Scientist: Which part of the target does this binder cover?

Colleague: Mostly one face of a helix near the end of the chain, plus a neighbouring strand and the loop that follows it. The helix face is rich in acidic side chains, with small and greasy ones between them. The strand offers lysines and an exposed backbone. The target is a lysozyme inhibitor from Pseudomonas, a kind of protein that shields bacteria from lysozyme, and the binder is a nanobody.

Scientist: Here are the two starting sequences, each numbered sequentially along the chain as shown.
Target: MKLTPSLLLGTLFTCCALQATAADQYLPDLVQKAPYKAAYAKMLVLPEWISQAKGTATPLRKVKLGDDTVLVGNVCKPHDCKDNQLVVVFNAKGTQSWGLLATREDSDGAFEKHYLGSPSEAVRALLETTFERDNPDD
Starting binder: QVQLQESGGGLVQAGGSLRLSCKASGISVGTYLMTWYRQAPGKERELVALIVSKSRIRTVDSVKGRFTISRDNVQNTVYLEMNNLKPEDTAVYYCNANDLWKDEGYWGQGTQVTVSS

Predicted starting complex, target first:
């Protein structure tokens, strides 16, 4: 019996369902496929005070870091600023940015800190020092 | 007037050790970001290690476990202890100081480290 290209396409859909009954689907593979790709991307939406910097902020400042001049800013969550803070650094051209997101559930708890954009050691030190000046007890 | 003066460089055999010093005047090493950089011939200057307020230390992976940064606030001096030196560590080593609240920074003149095979 000859397997035809049309039969292979038909059996590919049916065969994948039948032969893949025990086949593992891993999250990295699943999120490459419709409709999961779009739904997964929608789940990754951050609150606007983070994704759009829509919050309370202080003026930007320039800081010398080695030979570079970088731009430092902050934003915090409206009405919940003490417990939800973001520090951001831009390179001089504004083509790269790095961040420190610091959040806690309770004002007497420890902050959970997340570095964004893979900052260098010097940028990490700047982010941390900026956060600590605004949060001296933490 | 702010000055940073490096010392302690020299010629050393591979596997050897050196201790670099950066003596500061006009600033306090305890309140500035103090950083060691190095520049090998024909290469860009690269960060090696830093120390900042609350004595937080960061070291690049290529020297982690071999190089240690420290400071002495009484002597107003920053150190770089270099162990298990390799020929690829050959460079001019520079001390840098930054005030992390201003567009303000200072460089030393550099000290040569040469590691022979």

Colleague: That binder is the first reference. The structures and outcomes here are all computational, not measured: a structure prediction model's view of the interface, not a laboratory assay, decides whether a mutant ranks better or worse. Whether any of these proteins really binds is unknown.

In the starting model, three CDR2 residues meet the helix. Leu50 lies against target Glu121, Ala122 and Ala125, while Arg56 and Arg58 form salt bridges with target glutamates. CDR3 runs along the strand, and framework Arg45 pairs with target Asp67.

Scientist: Start with CDR3. What does the double mutant Leu100→Phe/Asp103→Thr do?

Colleague: It ranks far lower than the reference, which stays as it is. Leu100 sits against target Leu126 and Thr129, and its backbone hydrogen-bonds to target Arg61. Asp103 forms a salt bridge with target Lys64, touches Lys62 and Thr69, and pairs with Lys62 backbone to backbone. In the mutant, the model can't place either new residue with confidence. Threonine can't supply aspartate's charge, which may matter, but the pair doesn't show which change does the harm.

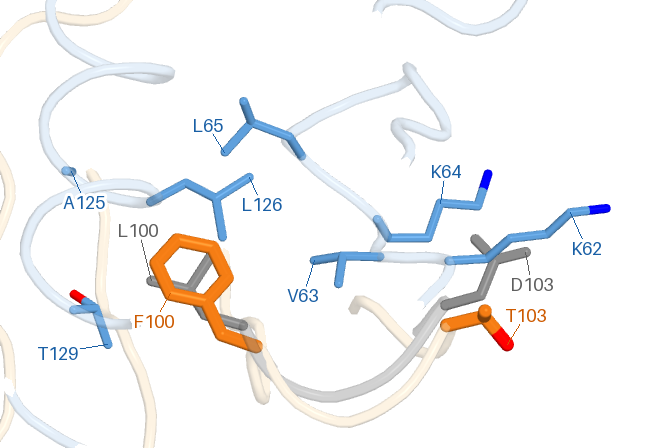
Close-up of Leu100→Phe/Asp103→Thr, with the old side chains in gray, the new ones in orange and target residues including Lys62, Lys64, Leu126 and Thr129 in blue. Dashes in these pictures mark polar contacts in a single prediction; the text follows the consensus of the predictions, so the two can differ.

Scientist: And in CDR2, Arg56→Tyr?

Colleague: The modelled interaction is about as strong as before, so the reference keeps Arg56. The arginine makes salt bridges with target Glu128 and Glu132. Tyrosine gives those up, but its side chain hydrogen-bonds to the backbone of target Arg124 and Ala125 and rests against Ala125 and Glu128. Binder Arg58 also loses its contact with target Arg124. Perhaps the tyrosine's polar, aromatic contacts roughly offset the lost charge pairs.

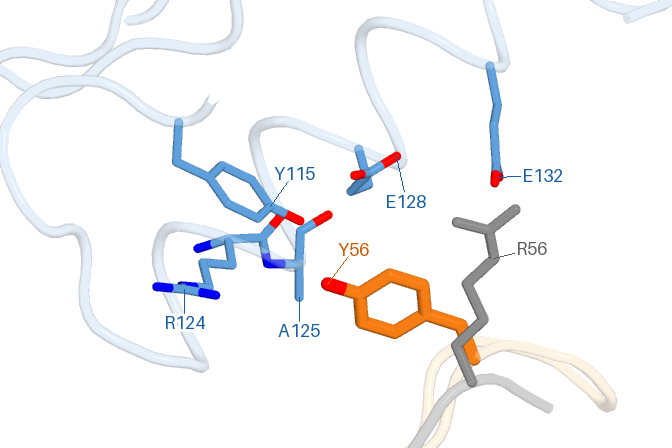
Close-up of Arg56→Tyr beside target Arg124, Ala125, Glu128 and Glu132.

Scientist: Nearby in the same loop, Ser53→Thr?

Colleague: No real difference in rank, and Ser53 stays in the reference. Neither side chain makes a lasting contact with the target. Adding one methyl group where nothing is touched would be expected to matter little.

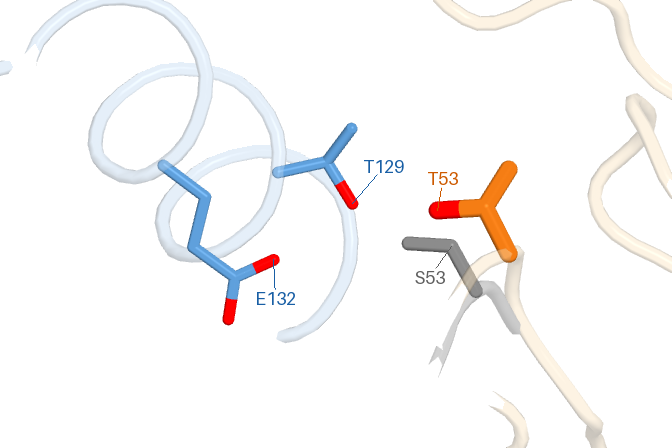
Close-up of Ser53→Thr, with target Thr129 and Glu132.

Scientist: Next, a pair that spans two loops: Leu50→Val in CDR2 with Asn98→Lys in CDR3.

Colleague: The modelled interface deteriorates badly, and neither change is kept. Leu50 covers target Glu121, Ala122 and Ala125. The side chain of Asn98 hydrogen-bonds to the backbone of target Lys64 and Gly66 and touches Lys64 and Leu65. With both replaced, neither residue has a dependable position in the model. Lysine would bring a positive charge close to target Lys64, a plausible source of repulsion, though the smaller valine could also contribute.

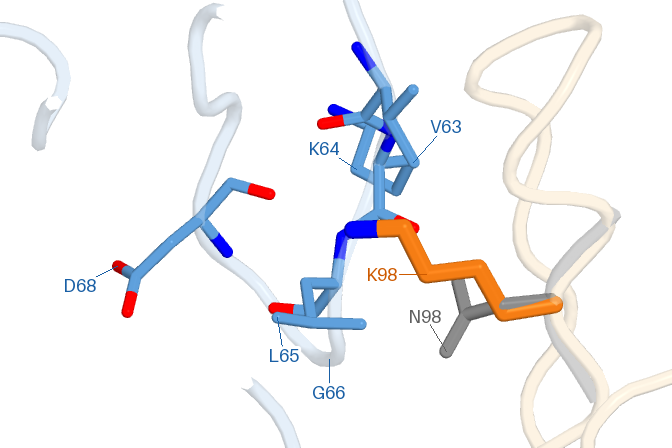
Close-up of Asn98→Lys, laid onto the earlier design's pose, near target Lys64, Leu65 and Gly66.

Scientist: Asp103→Glu/Gly105→Ile keeps the acid in CDR3 but fills in a glycine. How does it rank?

Colleague: Much worse than the reference, which again stands. Asp103 still has its salt bridge to target Lys64 and its backbone pairing with Lys62, while Gly105 only grazes Lys64. The model isn't confident about where either new side chain goes. Glutamate keeps the charge but is longer, and isoleucine is far bulkier than glycine, so size is a reasonable suspect. The two effects can't be separated here.

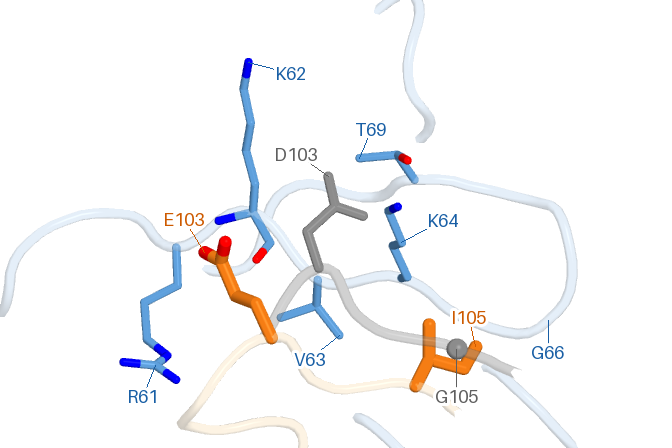
Close-up of Asp103→Glu/Gly105→Ile, with target Lys62, Lys64, Gly66 and Thr69.

Scientist: Back in CDR2, what about Val52→Thr?

Colleague: This mutant outperforms the reference in silico, so Thr52 is carried forward. Its own contacts hardly explain that: valine and threonine both make only light contact with target Ala125 and Thr129. The gains appear next door, where Arg56 now also lies against target Glu132 and Arg58 hydrogen-bonds to target Tyr115. Threonine is close to valine in size but polar, which may suit this spot slightly better.

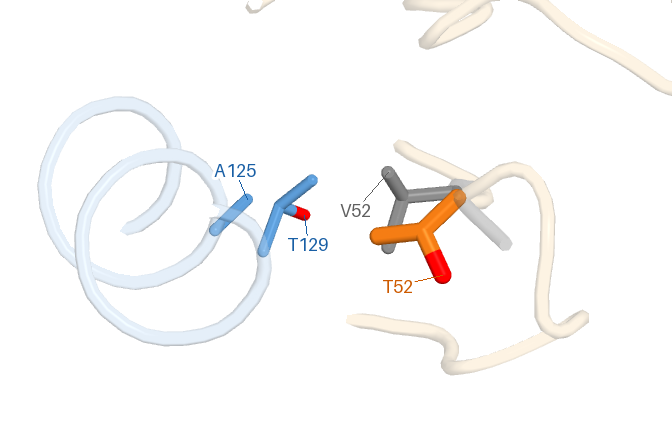
Close-up of Val52→Thr beside target Ala125 and Thr129.

Scientist: With Thr52 in place, take Trp101→Ala/Lys102→Phe in CDR3.

Colleague: The modelled interaction gets far weaker, and the reference is unchanged. Trp101 lies against target Arg61 and Arg133, whereas Lys102 makes only slight contact with Lys62, Val63 and Lys64. Neither replacement is placed reliably. Alanine removes nearly all of tryptophan's surface, so lost packing is a likely factor, but the phenylalanine at 102 may share the blame.

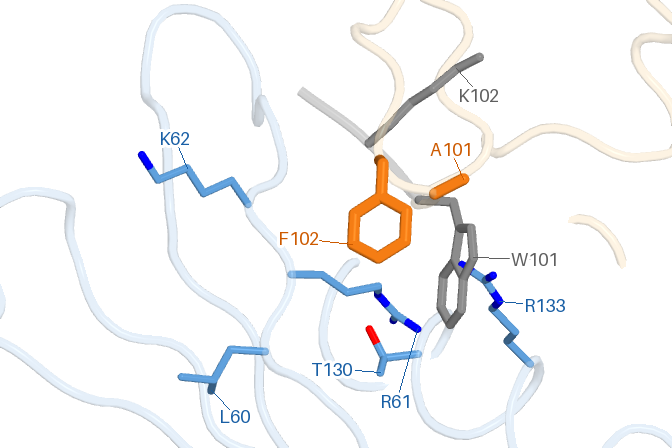
Close-up of Trp101→Ala/Lys102→Phe, with target Arg61, Lys62, Thr130 and Arg133.

Scientist: Then Leu100→Phe alone?

Colleague: It falls far below the reference, so Leu100 remains. The leucine still touches target Leu126 and Thr129, and its backbone still bonds to Arg61; with phenylalanine, the model loses confidence in the pose. The likeliest reason is size, since the larger ring may not fit where leucine does. This also shows that the Phe100 change is enough by itself to spoil the prediction, so the earlier pair says little about Thr103.

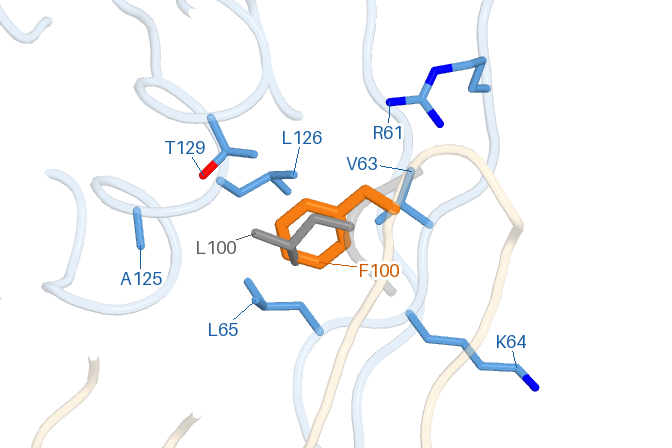
Close-up of Leu100→Phe, with target Arg61, Leu126 and Thr129 among the residues drawn.

Scientist: What if position 52 is trimmed, Thr52→Ser?

Colleague: It ranks worse, though not drastically, and Thr52 stays. Threonine lightly touches target Ala125 and Thr129, while serine reaches only Thr129. Serine keeps the hydroxyl but lacks the methyl group, so the small loss of contact with the alanine fits the result.

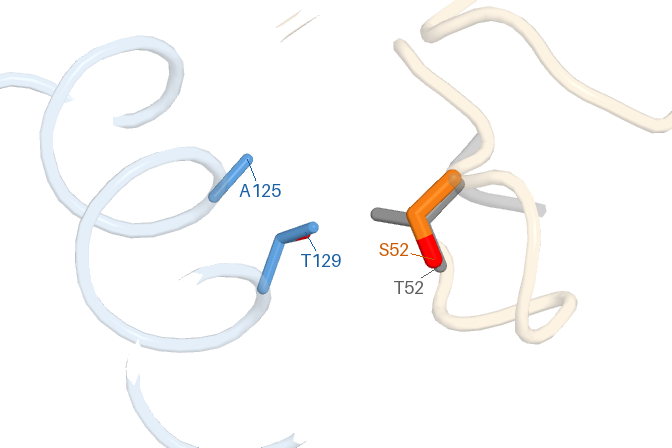
Close-up of Thr52→Ser beside target Ala125 and Thr129.

Scientist: CDR1 hasn't come up yet. Leu33→His?

Colleague: A steep drop in rank, so the reference keeps Leu33. That leucine makes only light contact with target Leu65 and Ala125, yet the histidine mutant has no trustworthy pose. Both target neighbours are nonpolar, so a polar ring is probably a poor match, although such slight contacts don't fully explain so large a loss.

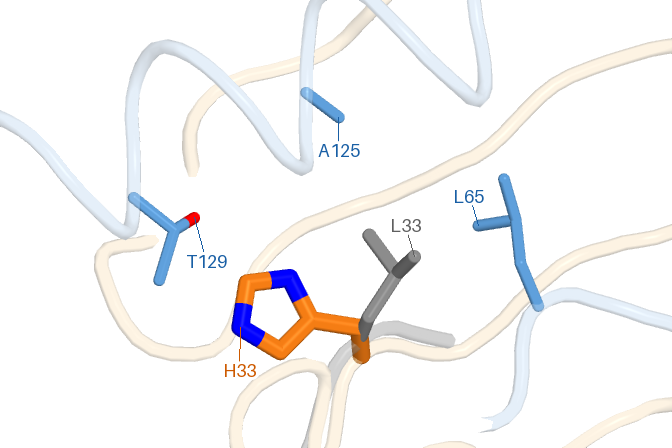
Close-up of Leu33→His, with target Leu65, Ala125 and Thr129.

Scientist: And Asp103→Trp by itself?

Colleague: It underperforms the reference by a wide margin in silico, and Asp103 is retained. In the current model, Asp103 pairs with target Lys62 through the backbone, hydrogen-bonds to Thr69 and touches both. The tryptophan isn't confidently placed. It is much larger and has no negative charge to offer this lysine-rich strand, either of which could count against it.

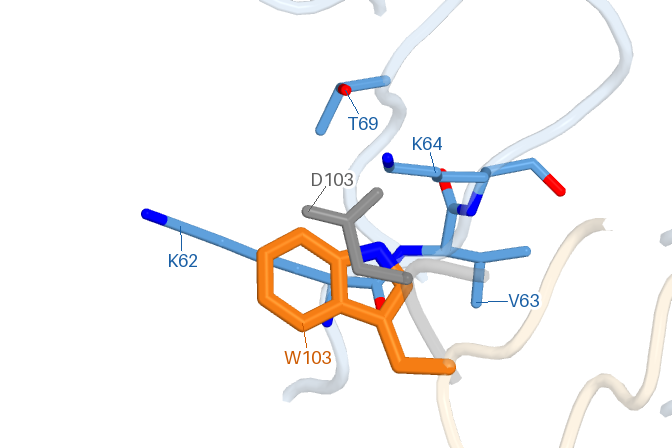
Close-up of Asp103→Trp, with target Lys62, Val63, Lys64 and Thr69.

Scientist: Does Lys102→Trp/Asp103→Trp behave differently?

Colleague: No, the modelled interface again becomes far worse, and nothing is carried forward. Lys102 had only glancing contacts with target Lys62, Val63 and Lys64, and Asp103 had the contacts just described. Neither tryptophan settles into a confident position. Since Trp103 alone has the same effect, the loss of the aspartate may suffice, and the role of Trp102 stays unknown.

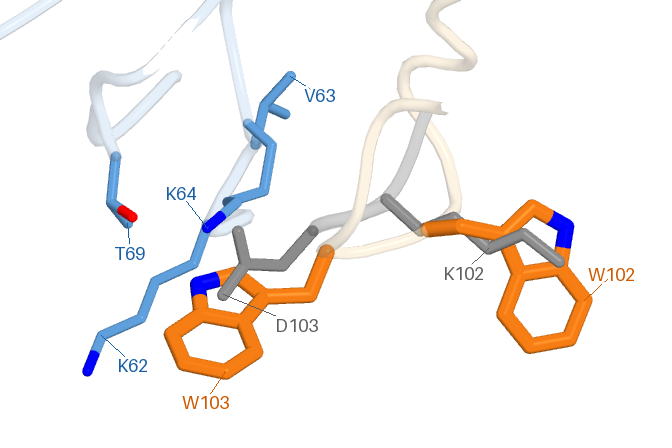
Close-up of Lys102→Trp/Asp103→Trp, with target Lys62, Val63, Lys64 and Thr69.

Scientist: Position 105 again, this time Gly105→Gln alone.

Colleague: The modelled interaction gets stronger, and Gln105 joins Thr52 in the reference. Glycine only brushed target Lys64. The glutamine side chain hydrogen-bonds to the backbone of target Gly66 and lies against that residue. There is a price: Asn98 loses its own bond to the Gly66 backbone, and Asp103 loses its backbone pairing and contact with Lys62. A polar side chain that can bond to exposed backbone seems worth the exchange.

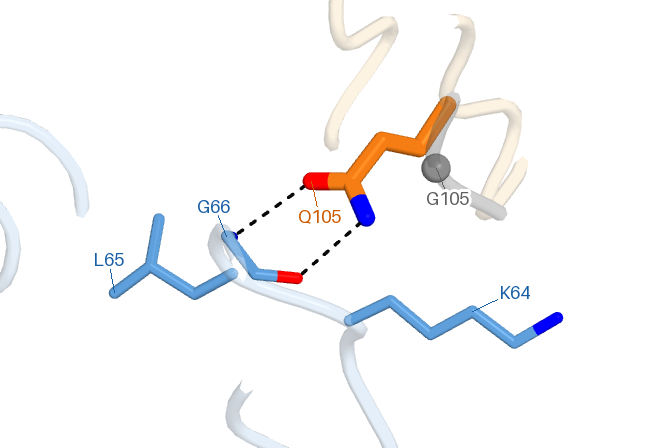
Close-up of Gly105→Gln, with target Lys64, Leu65 and Gly66.

Scientist: Now two neighbours together, Leu100→His/Trp101→Phe?

Colleague: This mutant ranks higher than the reference, and both changes are kept. His100 retains the backbone bond to target Arg61, and its side chain adds hydrogen bonds to Arg61 and Thr129 while touching Val63, Leu126 and Thr130. Phe101 still covers Arg61 and Arg133 and now reaches Thr129 and Thr130. Arg56 gains a bond to the backbone of target Asp138, while Asp103 loses one to the backbone of Lys64. Histidine is polar and smaller than the phenylalanine tried at 100, which may be why it is accommodated. The credit can't be split between the two changes.

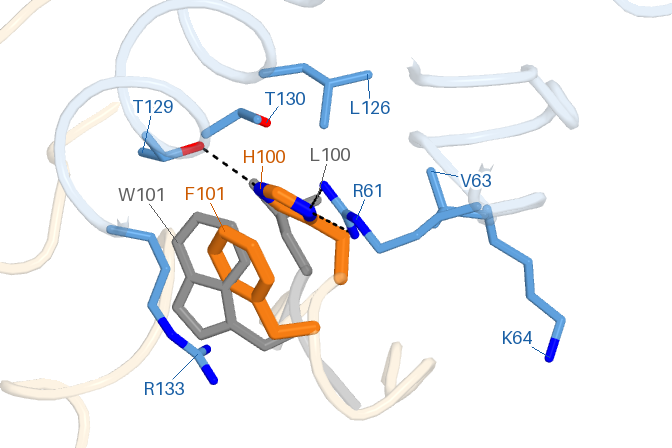
Close-up of Leu100→His/Trp101→Phe, with target Arg61, Thr129, Thr130 and Arg133 among the residues drawn.

Scientist: Does position 101 need a ring? Try Phe101→Ile.

Colleague: The isoleucine mutant ranks lower than the reference, so Phe101 stays. Phenylalanine touches target Arg61, Thr129, Thr130 and Arg133; isoleucine keeps only Arg133. Arg56 also loses its contact with target Glu132. Isoleucine is greasy but not aromatic, and the flat ring probably covers this patch better.

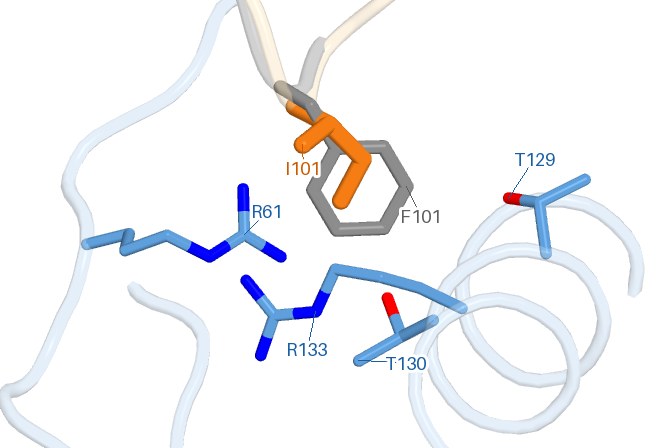
Close-up of Phe101→Ile, with target Arg61, Thr129, Thr130 and Arg133.

Scientist: Next, Arg58→His/Asp103→Val, one change in CDR2 and one in CDR3.

Colleague: It ranks far worse, and the reference doesn't move. Arg58 forms a salt bridge with target Glu121, hydrogen-bonds to Tyr115 and lies along Arg124 and Ala125, despite the like charge of that arginine. Asp103 now makes only light contact with Lys62 and Lys64. The model can't position either replacement confidently. Histidine is shorter and less reliably charged than arginine, a plausible weakness beside a glutamate, but valine also removes a negative charge near lysines.

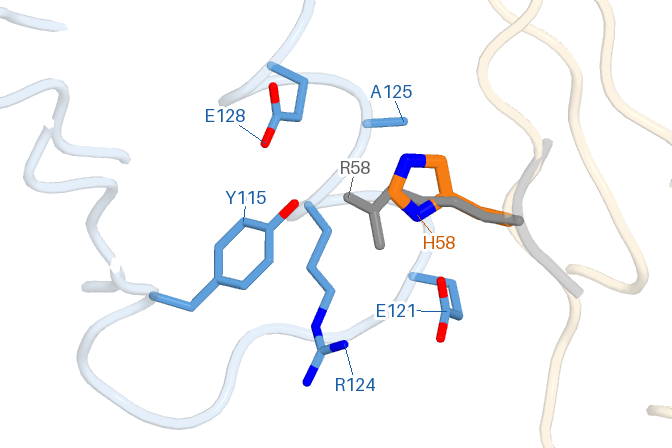
Close-up of Arg58→His, with target Tyr115, Glu121, Arg124 and Glu128 among the residues drawn.

Scientist: And Leu33→Met/Lys54→Arg?

Colleague: The modelled interface improves, and both changes enter the reference. Lys54 already touched target Glu132 and hydrogen-bonded to the backbone of Pro136. Arg54 keeps both contacts, adds a salt bridge with Glu132 and also lies against Pro136. Met33 only lightly touches target Leu65 and Ala125, where Leu33 had sat more firmly on Ala125. Arg56 is also no longer close to the like-charged target Lys113. Arginine's broader charged group may suit the acidic helix, but the pair leaves each share uncertain.

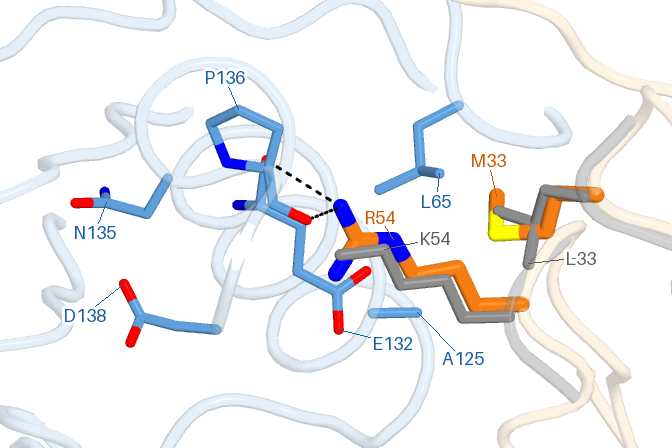
Close-up of Leu33→Met/Lys54→Arg, with target Leu65, Ala125, Glu132 and Pro136 among the residues drawn.

Scientist: What about Arg58→Phe/Asn98→Lys?

Colleague: The modelled interaction is far weaker, so both original residues stay. Arg58 still has its salt bridge with target Glu121 and its bond to Tyr115, and Asn98 bonds to the backbone of Lys64. Neither new side chain has a confident place. Phenylalanine can't replace arginine's charge, and lysine again brings positive charge towards Lys64; either could be responsible.

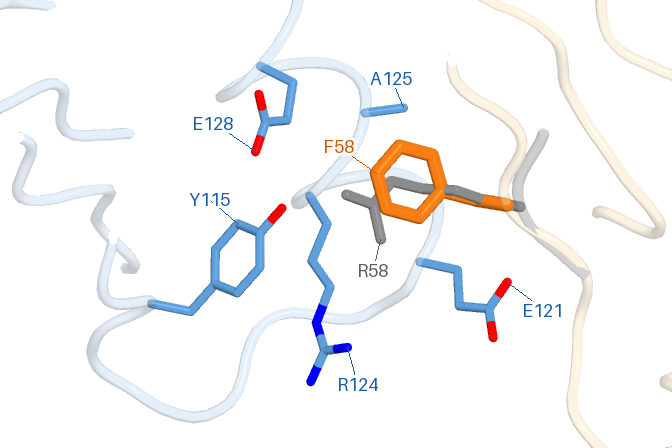
Close-up of Arg58→Phe, with target Tyr115, Glu121, Arg124 and Ala125 among the residues drawn.

Scientist: So which design ranks best overall?

Colleague: The reference as it now stands, with Met33, Thr52, Arg54, His100, Phe101 and Gln105. It ranks far better than the starting binder, and its modelled interface is confident.
Best design: QVQLQESGGGLVQAGGSLRLSCKASGISVGTYMMTWYRQAPGKERELVALITSRSRIRTVDSVKGRFTISRDNVQNTVYLEMNNLKPEDTAVYYCNANDHFKDEQYWGQGTQVTVSS

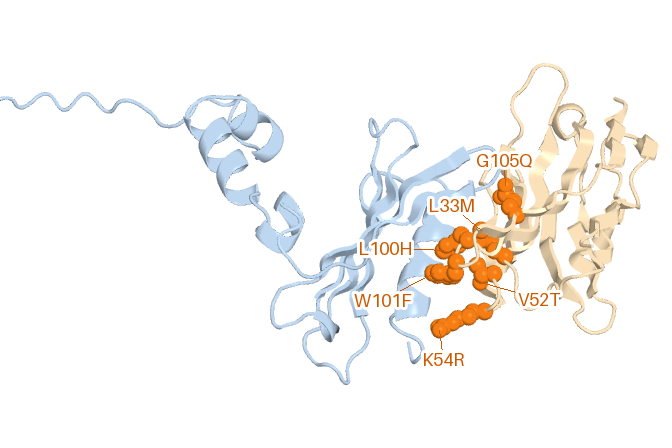
The whole final complex, with the target in pale blue, the binder in pale orange and the side chains that differ from the start as orange spheres.

Scientist: What, then, does this target want from a binder?

Colleague: On the acidic helix, the predictions favor positive charge from CDR2. Arg58 meets Glu121, and both mutants that lost it did far worse, though each carried a second change. Arg54 and Arg56 meet Glu132, and Arg56 also meets Glu128. Arg54 arrived together with Met33, and tyrosine did about as well at 56, so arginine isn't strictly required there. At 52, threonine is favored over both valine and serine.

Scientist: And CDR3?

Colleague: Position 101 favors an aromatic side chain across Arg61, Thr129, Thr130 and Arg133; isoleucine did worse. At 100, histidine is favored in combination with Phe101, while phenylalanine at 100 is one to avoid. Gln105 is favored for reaching the Gly66 backbone. Asp103 is best left alone: tryptophan failed there in the model by itself, and every other replacement came with a second change. Asn98 also looks worth keeping, since both lysine mutants fell far behind, though never with lysine as the only change.

Scientist: Anything outside those two loops?

Colleague: At 33, keep a nonpolar side chain and avoid histidine. Framework Arg45 pairs with Asp67 in the final model, but no change was tried there, so its importance is untested. In short, the predictions favor positive charge towards the helix glutamates, an aromatic at 101, and polar side chains that can bond to the strand and its loop. They disfavor extra positive charge near Lys64 and oversized rings in the middle of CDR3, with the doubts I've noted.